# Minibinder variants against a Rhodothermus AhpC/TSA family protein

Target sequence: MMKSPTSHITRISLYLPSFVLFAWGGYLWYQKLFAAPGAPVDTSASFNTRLVAVYIGSPTCGPSNHPDLPALLRTIRTHLRAYAETHRQGVHFVGVAISRSPADGLKHLERMGPFHEVAAGGRWNSLAFRGLRAMHGGAAATPQLVLYLDAESHPRLLLRLVGVDRIRQWVQAGMPLAEPDMVLSP

Starting binder sequence: FNFKIEEKRKGGLIYLIIRRPASFKKSTMAFITEAAEALIEEAKKFTDYDVEIFNDDGIVFARLTPQ

In silico complex, binder last:
Amino acid sequence: MMKSPTSHITRISLYLPSFVLFAWGGYLWYQKLFAAPGAPVDTSASFNTRLVAVYIGSPTCGPSNHPDLPALLRTIRTHLRAYAETHRQGVHFVGVAISRSPADGLKHLERMGPFHEVAAGGRWNSLAFRGLRAMHGGAAATPQLVLYLDAESHPRLLLRLVGVDRIRQWVQAGMPLAEPDMVLSP
Amino acid sequence: FNFKIEEKRKGGLIYLIIRRPASFKKSTMAFITEAAEALIEEAKKFTDYDVEIFNDDGIVFARLTPQ
Repeated sequence: MMKSPTSHITRISLYLPSFVLFAWGGYLWYQKLFAAPGAPVDTSASFNTRLVAVYIGSPTCGPSNHPDLPALLRTIRTHLRAYAETHRQGVHFVGVAISRSPADGLKHLERMGPFHEVAAGGRWNSLAFRGLRAMHGGAAATPQLVLYLDAESHPRLLLRLVGVDRIRQWVQAGMPLAEPDMVLSP
Repeated sequence: FNFKIEEKRKGGLIYLIIRRPASFKKSTMAFITEAAEALIEEAKKFTDYDVEIFNDDGIVFARLTPQ
């Protein structure tokens, strides 16, 4: 792909999977690929249902640096791995740091991690944060935890928690997810 | 660790890219941290750019946008 600079642009129907294409464009560019004309009818069994948990924080935000937050996030990650295993879903943890300094953002995410995917730098105009707000709406606030189910063609928002107190309360309540409807329970 | 840094340019943006080498044996978060440090240092060669760091599955990249 990288050695054929014209092929990845001019042949939408000739599609090579690549994390570089995903990483180059961020969420908005990723959405353009999915909206391309002639998108295939889904002919494969969906094995890519996955639970995505996005932590959004800032190294310069007092509440994002609350001493309890790393332990809360560890508890959440452990729970979500078990939940995903029980429901035969993937699980993916994303860390987004709102910071002018990408180095400071990454240090913050190290404390809050581990994550499968990170974004740091760009402050409130970061590509990753703008994509998340376009998809789920919500306030420009830190810390946040956003959970969604990434299934097939449409992510479905499960939960958005703003602030350490809301995150702590959710953990203390046993981390209930999604709808109480037993029909959707695997 | 000595990473290979690939540079790509698209639409007035510069991308600096590190792919995780098979020889890098530490954890994924260690790779992200060390590769990001190398990219931030390399990005200093480009004045008047804002720098964002991203990672996705074995790749860390810096996206440099003009200030």

The target is an AhpC/TSA family protein from Rhodothermus. The 67-residue binder lays its third strand along the target's Glu117 to Ala120 strand, pairing with it through backbone hydrogen bonds. Beside this, the binder's helix rests on the target helix that carries Pro102, Ala103 and Glu110.

Nothing was measured in a lab: all structures and effects are computed predictions. Each round makes one substitution in the parent, the best design up to that point.

1. R19F is expected to leave binding about as it is. Binder Arg19, on the second strand, has no stable contact with the target, and in a shifted pose the phenylalanine only grazes target Tyr30. The ring probably buries too little surface to matter, and the parent is unchanged.

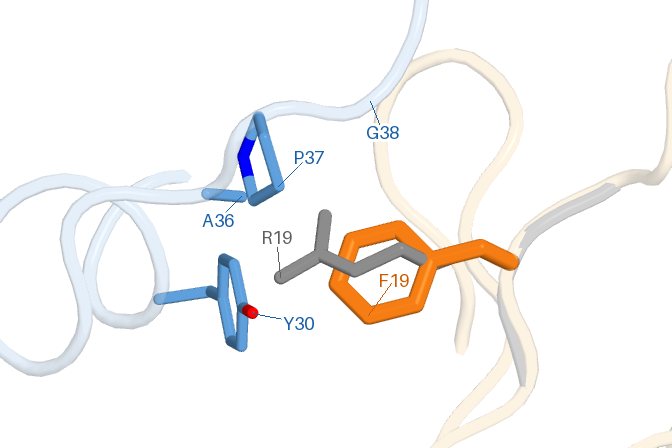
R19F near target Tyr30, Ala36 and Pro37, with the parent overlaid on the new pose (old side chain gray, new one orange, target residues blue). In every panel, a dashed line is a polar contact in that particular model; some don't hold up in repeat predictions, and the text doesn't count them.

2. The binder is altered by M29T. Its predicted grip on the target is thereby loosened. Met29, on the binder's helix, lies against target Glu110, while the variant cannot be placed reliably. A short, β-branched threonine may lack methionine's reach, and it also suits a helix less well. Met29 stays.

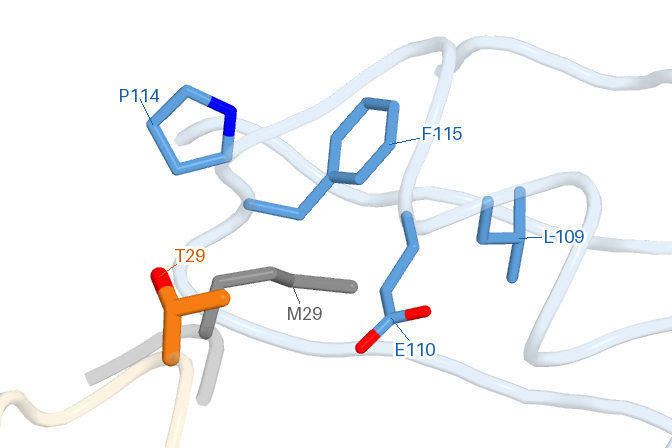
M29T with target Leu109, Glu110, Pro114 and Phe115.

3. In the E6R variant, modelled recognition of the target is poorer than in the parent. Glu6, on the binder's first strand, makes no lasting target contact, and the charge-reversed variant has no dependable pose. The contacts do not explain this loss. Glu6 is retained.

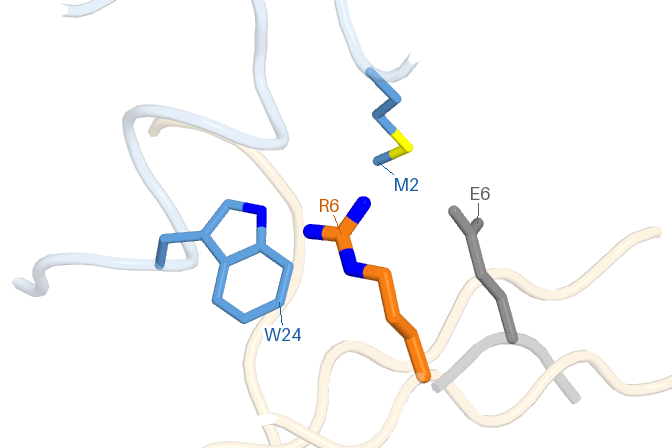
E6R overlaid on the parent's pose, with target Met2 and Trp24.

4. Swapped into the parent, D57G does not appreciably alter predicted binding. Binder Asp57, in a loop, brushes target His116, whereas glycine has no regular partner. As the pose shifts, binder Lys8 meets target Leu33, and binder Lys10 and Tyr15 meet target Trp29, but binder Asn55 loses a hydrogen bond to the target's Val118 backbone. Gains and losses may cancel, and the substitution is not carried forward.

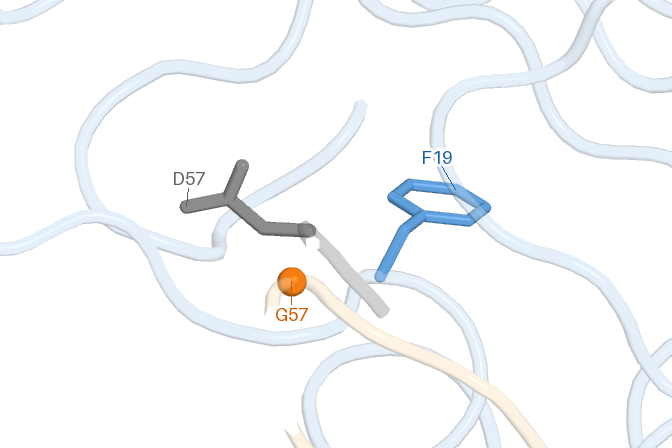
D57G with target Phe19.

5. The computed binding outlook for N55Q is negative. Binder Asn55, on the third strand, sits against target Glu117 and Val118 and hydrogen-bonds to the Val118 backbone through both its main chain and its side chain. With glutamine the pose becomes uncertain, perhaps because the extra methylene carries the amide past its partner. Asn55 stays.

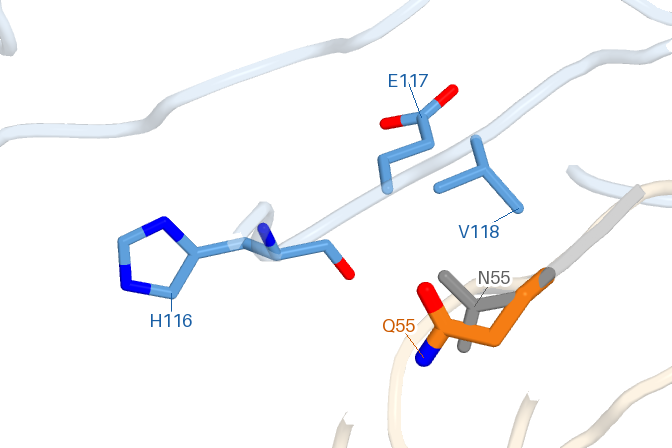
N55Q overlaid on the parent's pose, with target His116, Glu117 and Val118.

6. Relative to the parent, I40Y makes the predicted interaction weaker. Ile40, on the binder's helix, nestles against target Pro102 and Ala103, and no reliable pose emerges with tyrosine. These small nonpolar target residues offer a surface that may fit a compact aliphatic group better than a long phenolic ring. The substitution is dropped.

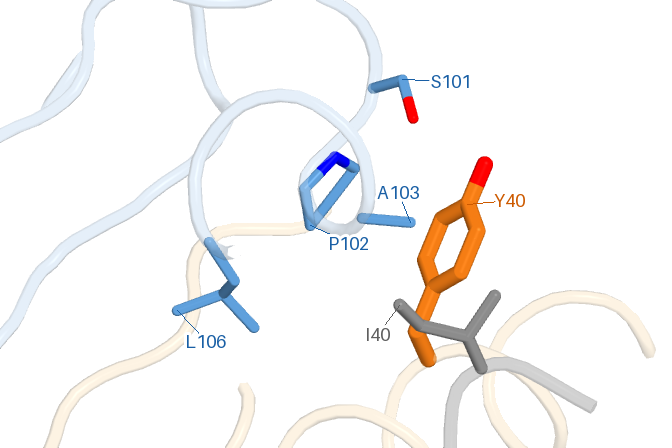
I40Y with target Ser101, Pro102, Ala103 and Leu106.

7. E52Q is expected to leave binding much the same. Binder Glu52, on the third strand, contacts target Gly122 and Ser126 and hydrogen-bonds to the Leu127 backbone. In a shifted pose, glutamine bonds to the target's Gly121 backbone instead, and binder Ala36 meets target Leu106. The charge seems dispensable when a polar group of similar length remains. The parent keeps Glu52.

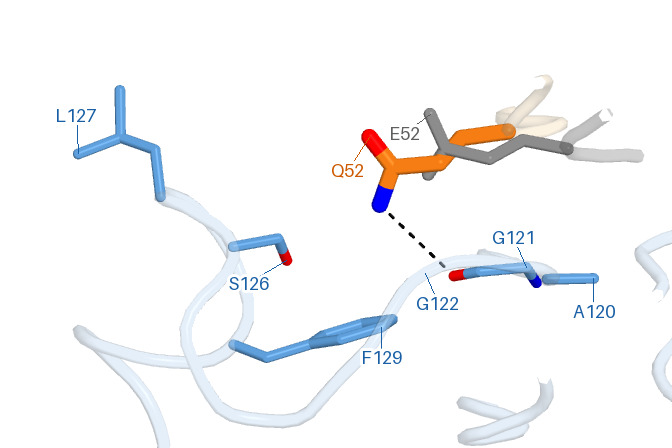
E52Q with target Gly121, Gly122, Ser126 and Leu127.

8. The binder is altered by E52A, and its modelled grip loosens. Binder Glu52 reaches the target loop around Gly122 and Ser126, but the alanine variant has no settled placement. Unlike glutamate or glutamine, a methyl group cannot hydrogen-bond to the backbone there, which plausibly accounts for the loss. Alanine is not kept.

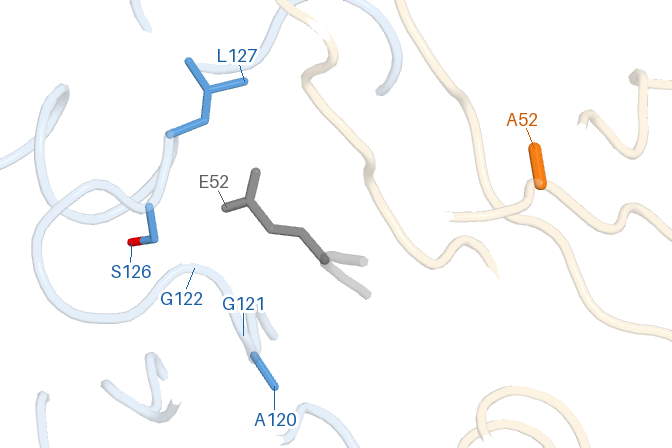
E52A overlaid on the parent's pose, with target Gly121, Gly122, Ser126 and Leu127.

9. In the I40K variant, predicted recognition is poorer than in the parent. The contact of binder Ile40 with target Pro102 and Ala103 gives way to an uncertain pose. Lysine would bring a charge to a nonpolar patch, probably with nothing to repay the cost of shedding water. The parent stands.

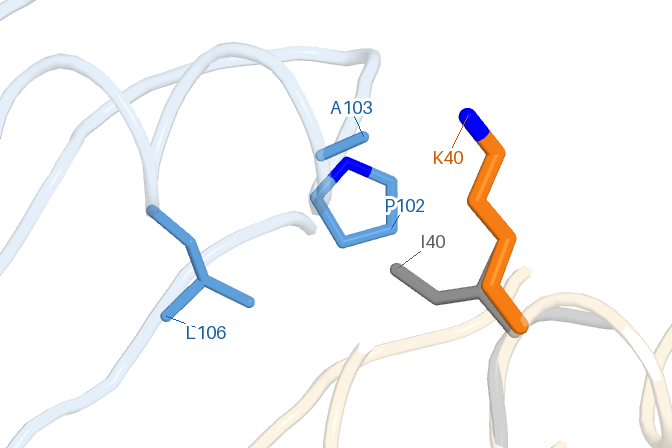
I40K overlaid on the parent's pose, with target Pro102, Ala103 and Leu106.

10. Swapped into the parent, I40L boosts predicted binding. The pose shifts, yet binder Leu40 touches target Pro102 and Ala103 just as isoleucine does, so the contacts alone do not explain the gain. Leucine branches farther from the backbone and favors helices more, and either property could help. This variant becomes the parent.

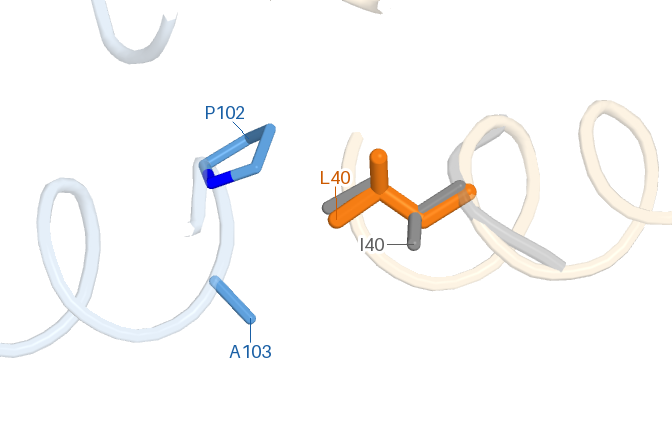
I40L with target Pro102 and Ala103, the earlier binder overlaid on the new pose.

11. The computed outlook for E52F is strongly negative. In this parent, binder Glu52 lies along target Gly121, Gly122 and Ser126 and still bonds to the Leu127 backbone. The phenylalanine variant cannot be positioned with confidence. Taken with the alanine and glutamine results, this suggests that the site needs polarity, which nonpolar bulk cannot replace. Glu52 stays.

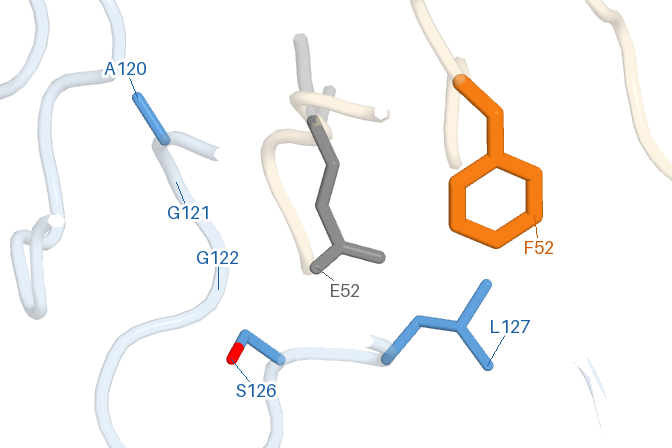
E52F overlaid on the parent's pose, with target Gly121, Gly122, Ser126 and Leu127.

12. Relative to the parent, D56K makes the modelled interaction much stronger. Binder Asp56, on the third strand, rests on target Tyr27 and Tyr30 but sits close to the like charge of target Glu117. In a shifted pose, lysine makes only glancing contact with Glu117, so the gain probably comes from replacing repulsion with loose attraction. I40L/D56K is the new parent.

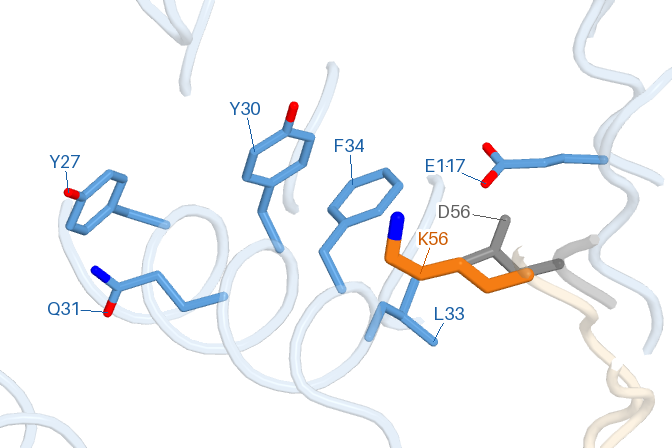
D56K with target Tyr27, Tyr30, Phe34 and Glu117.

13. F54M is expected to weaken binding greatly. Binder Phe54, on the third strand, covers target Ala119. The variant adopts a different pose, in which methionine merely skims target Ser13 and Leu14. The flat, rigid ring may help seat the paired strands in a way that a flexible chain cannot. Phe54 is retained.

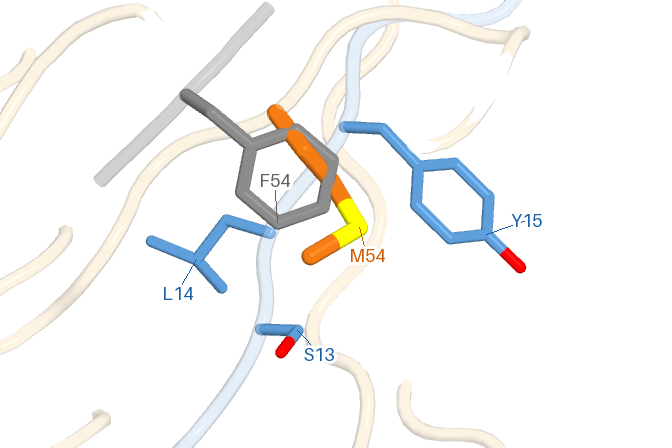
F54M with target Ser13, Leu14 and Tyr15, the parent overlaid on the new pose.

14. The binder is altered by L40W. Its predicted grip is thereby loosened sharply. Binder Leu40 fits against target Pro102 and Ala103, whereas tryptophan leaves the placement in doubt. As with tyrosine, a large ring probably crowds the two helices, so hydrophobicity alone seems insufficient. Leu40 stays.

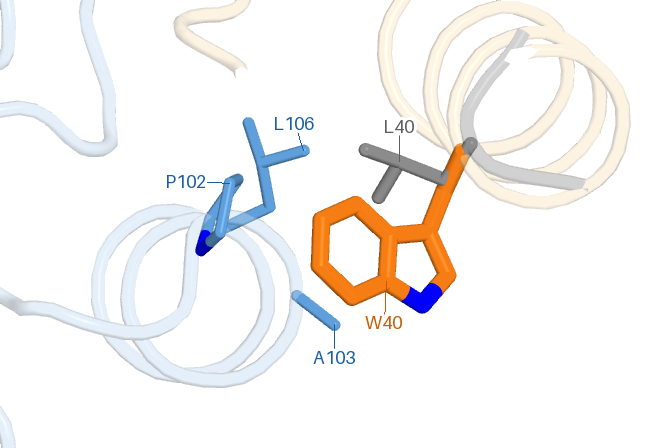
L40W overlaid on the parent's pose, with target Pro102, Ala103 and Leu106.

15. In the R63G variant, computed recognition is far poorer than in the parent. Binder Arg63, on the fourth strand, leans on target Leu127. Glycine holds no such contact, and the pose shifts. The cause could be the lost packing, a binder sheet made less stable by glycine, or both. Arg63 is kept.

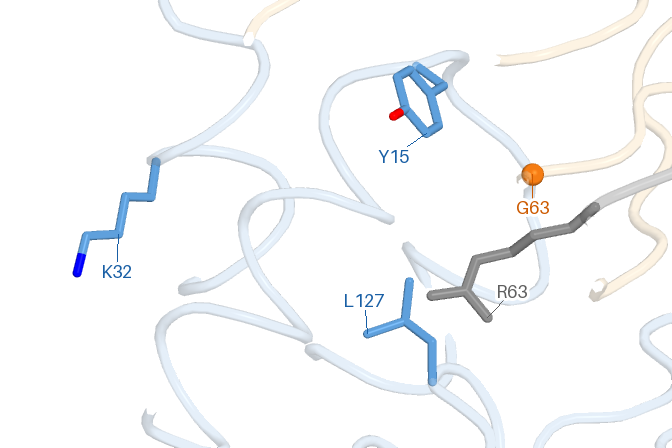
R63G with target Tyr15, Lys32 and Leu127.

16. Swapped into the parent, N55D severely impairs predicted binding. Binder Asn55 here hydrogen-bonds to the backbone of target His116 and Val118 and lies against Glu117, while the variant has no trustworthy pose. Aspartate has nearly the same shape, but its side chain cannot donate hydrogen bonds and would put a negative charge beside target Glu117. Both may contribute, and Asn55 stays.

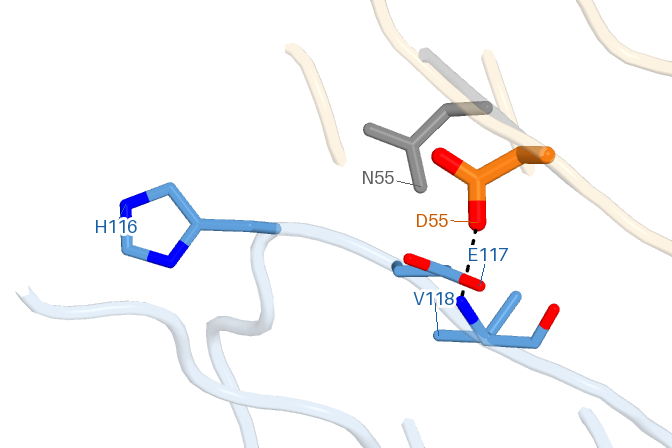
N55D with target His116, Glu117 and Val118.

17. The computed binding outlook for K56R is positive. Where binder Lys56 scarcely reaches target Glu117, arginine settles against it in a shifted pose and forms a salt bridge. Its longer reach and broad guanidinium group probably turn a loose attraction into a direct pairing. The substitution is carried forward.

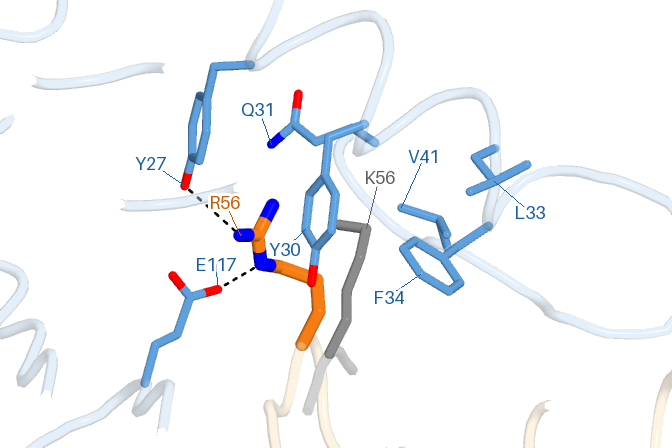
K56R with target Tyr27, Tyr30, Phe34 and Glu117.

The best design overall is I40L/D56R relative to the start: FNFKIEEKRKGGLIYLIIRRPASFKKSTMAFITEAAEALLEEAKKFTDYDVEIFNRDGIVFARLTPQ

It is predicted to bind far better than the starting binder, and its interface is modelled with confidence.

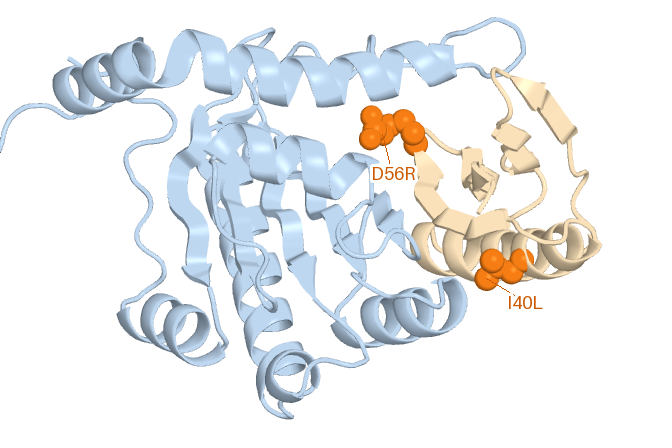
The final complex, with the target pale blue, the binder pale orange and the I40L/D56R side chains as orange spheres.

## What the predictions favor

The binder's third strand carries the center of the interface, with Ile53 and Asn55 pairing to the backbone of target Ala120 and Val118. Along it, the predictions favor a long polar side chain at 52 (glutamate or glutamine), phenylalanine at 54, asparagine at 55, and a positive charge at 56, preferably arginine, facing target Glu117.

On the binder's helix, they favor methionine at 29, which in the final model lies among target Leu109, Glu110, Pro114, Phe115 and Val118, and a medium aliphatic residue at 40, preferably leucine, against target Pro102 and Ala103. Binder Arg63 is worth keeping, although it has no steady target contact in the final model. Binder Tyr15, Phe54 and Phe61 also gather around target Phe34, but of these only Phe54 was varied.

The changes to avoid in the binder are negative charge at 55 or 56, a longer amide at 55, large rings or lysine at 40, nonpolar residues at 52, loss of the ring at 54, and shortened side chains at 29 or 63. Arginine at 6 is also disfavored, for no evident structural reason.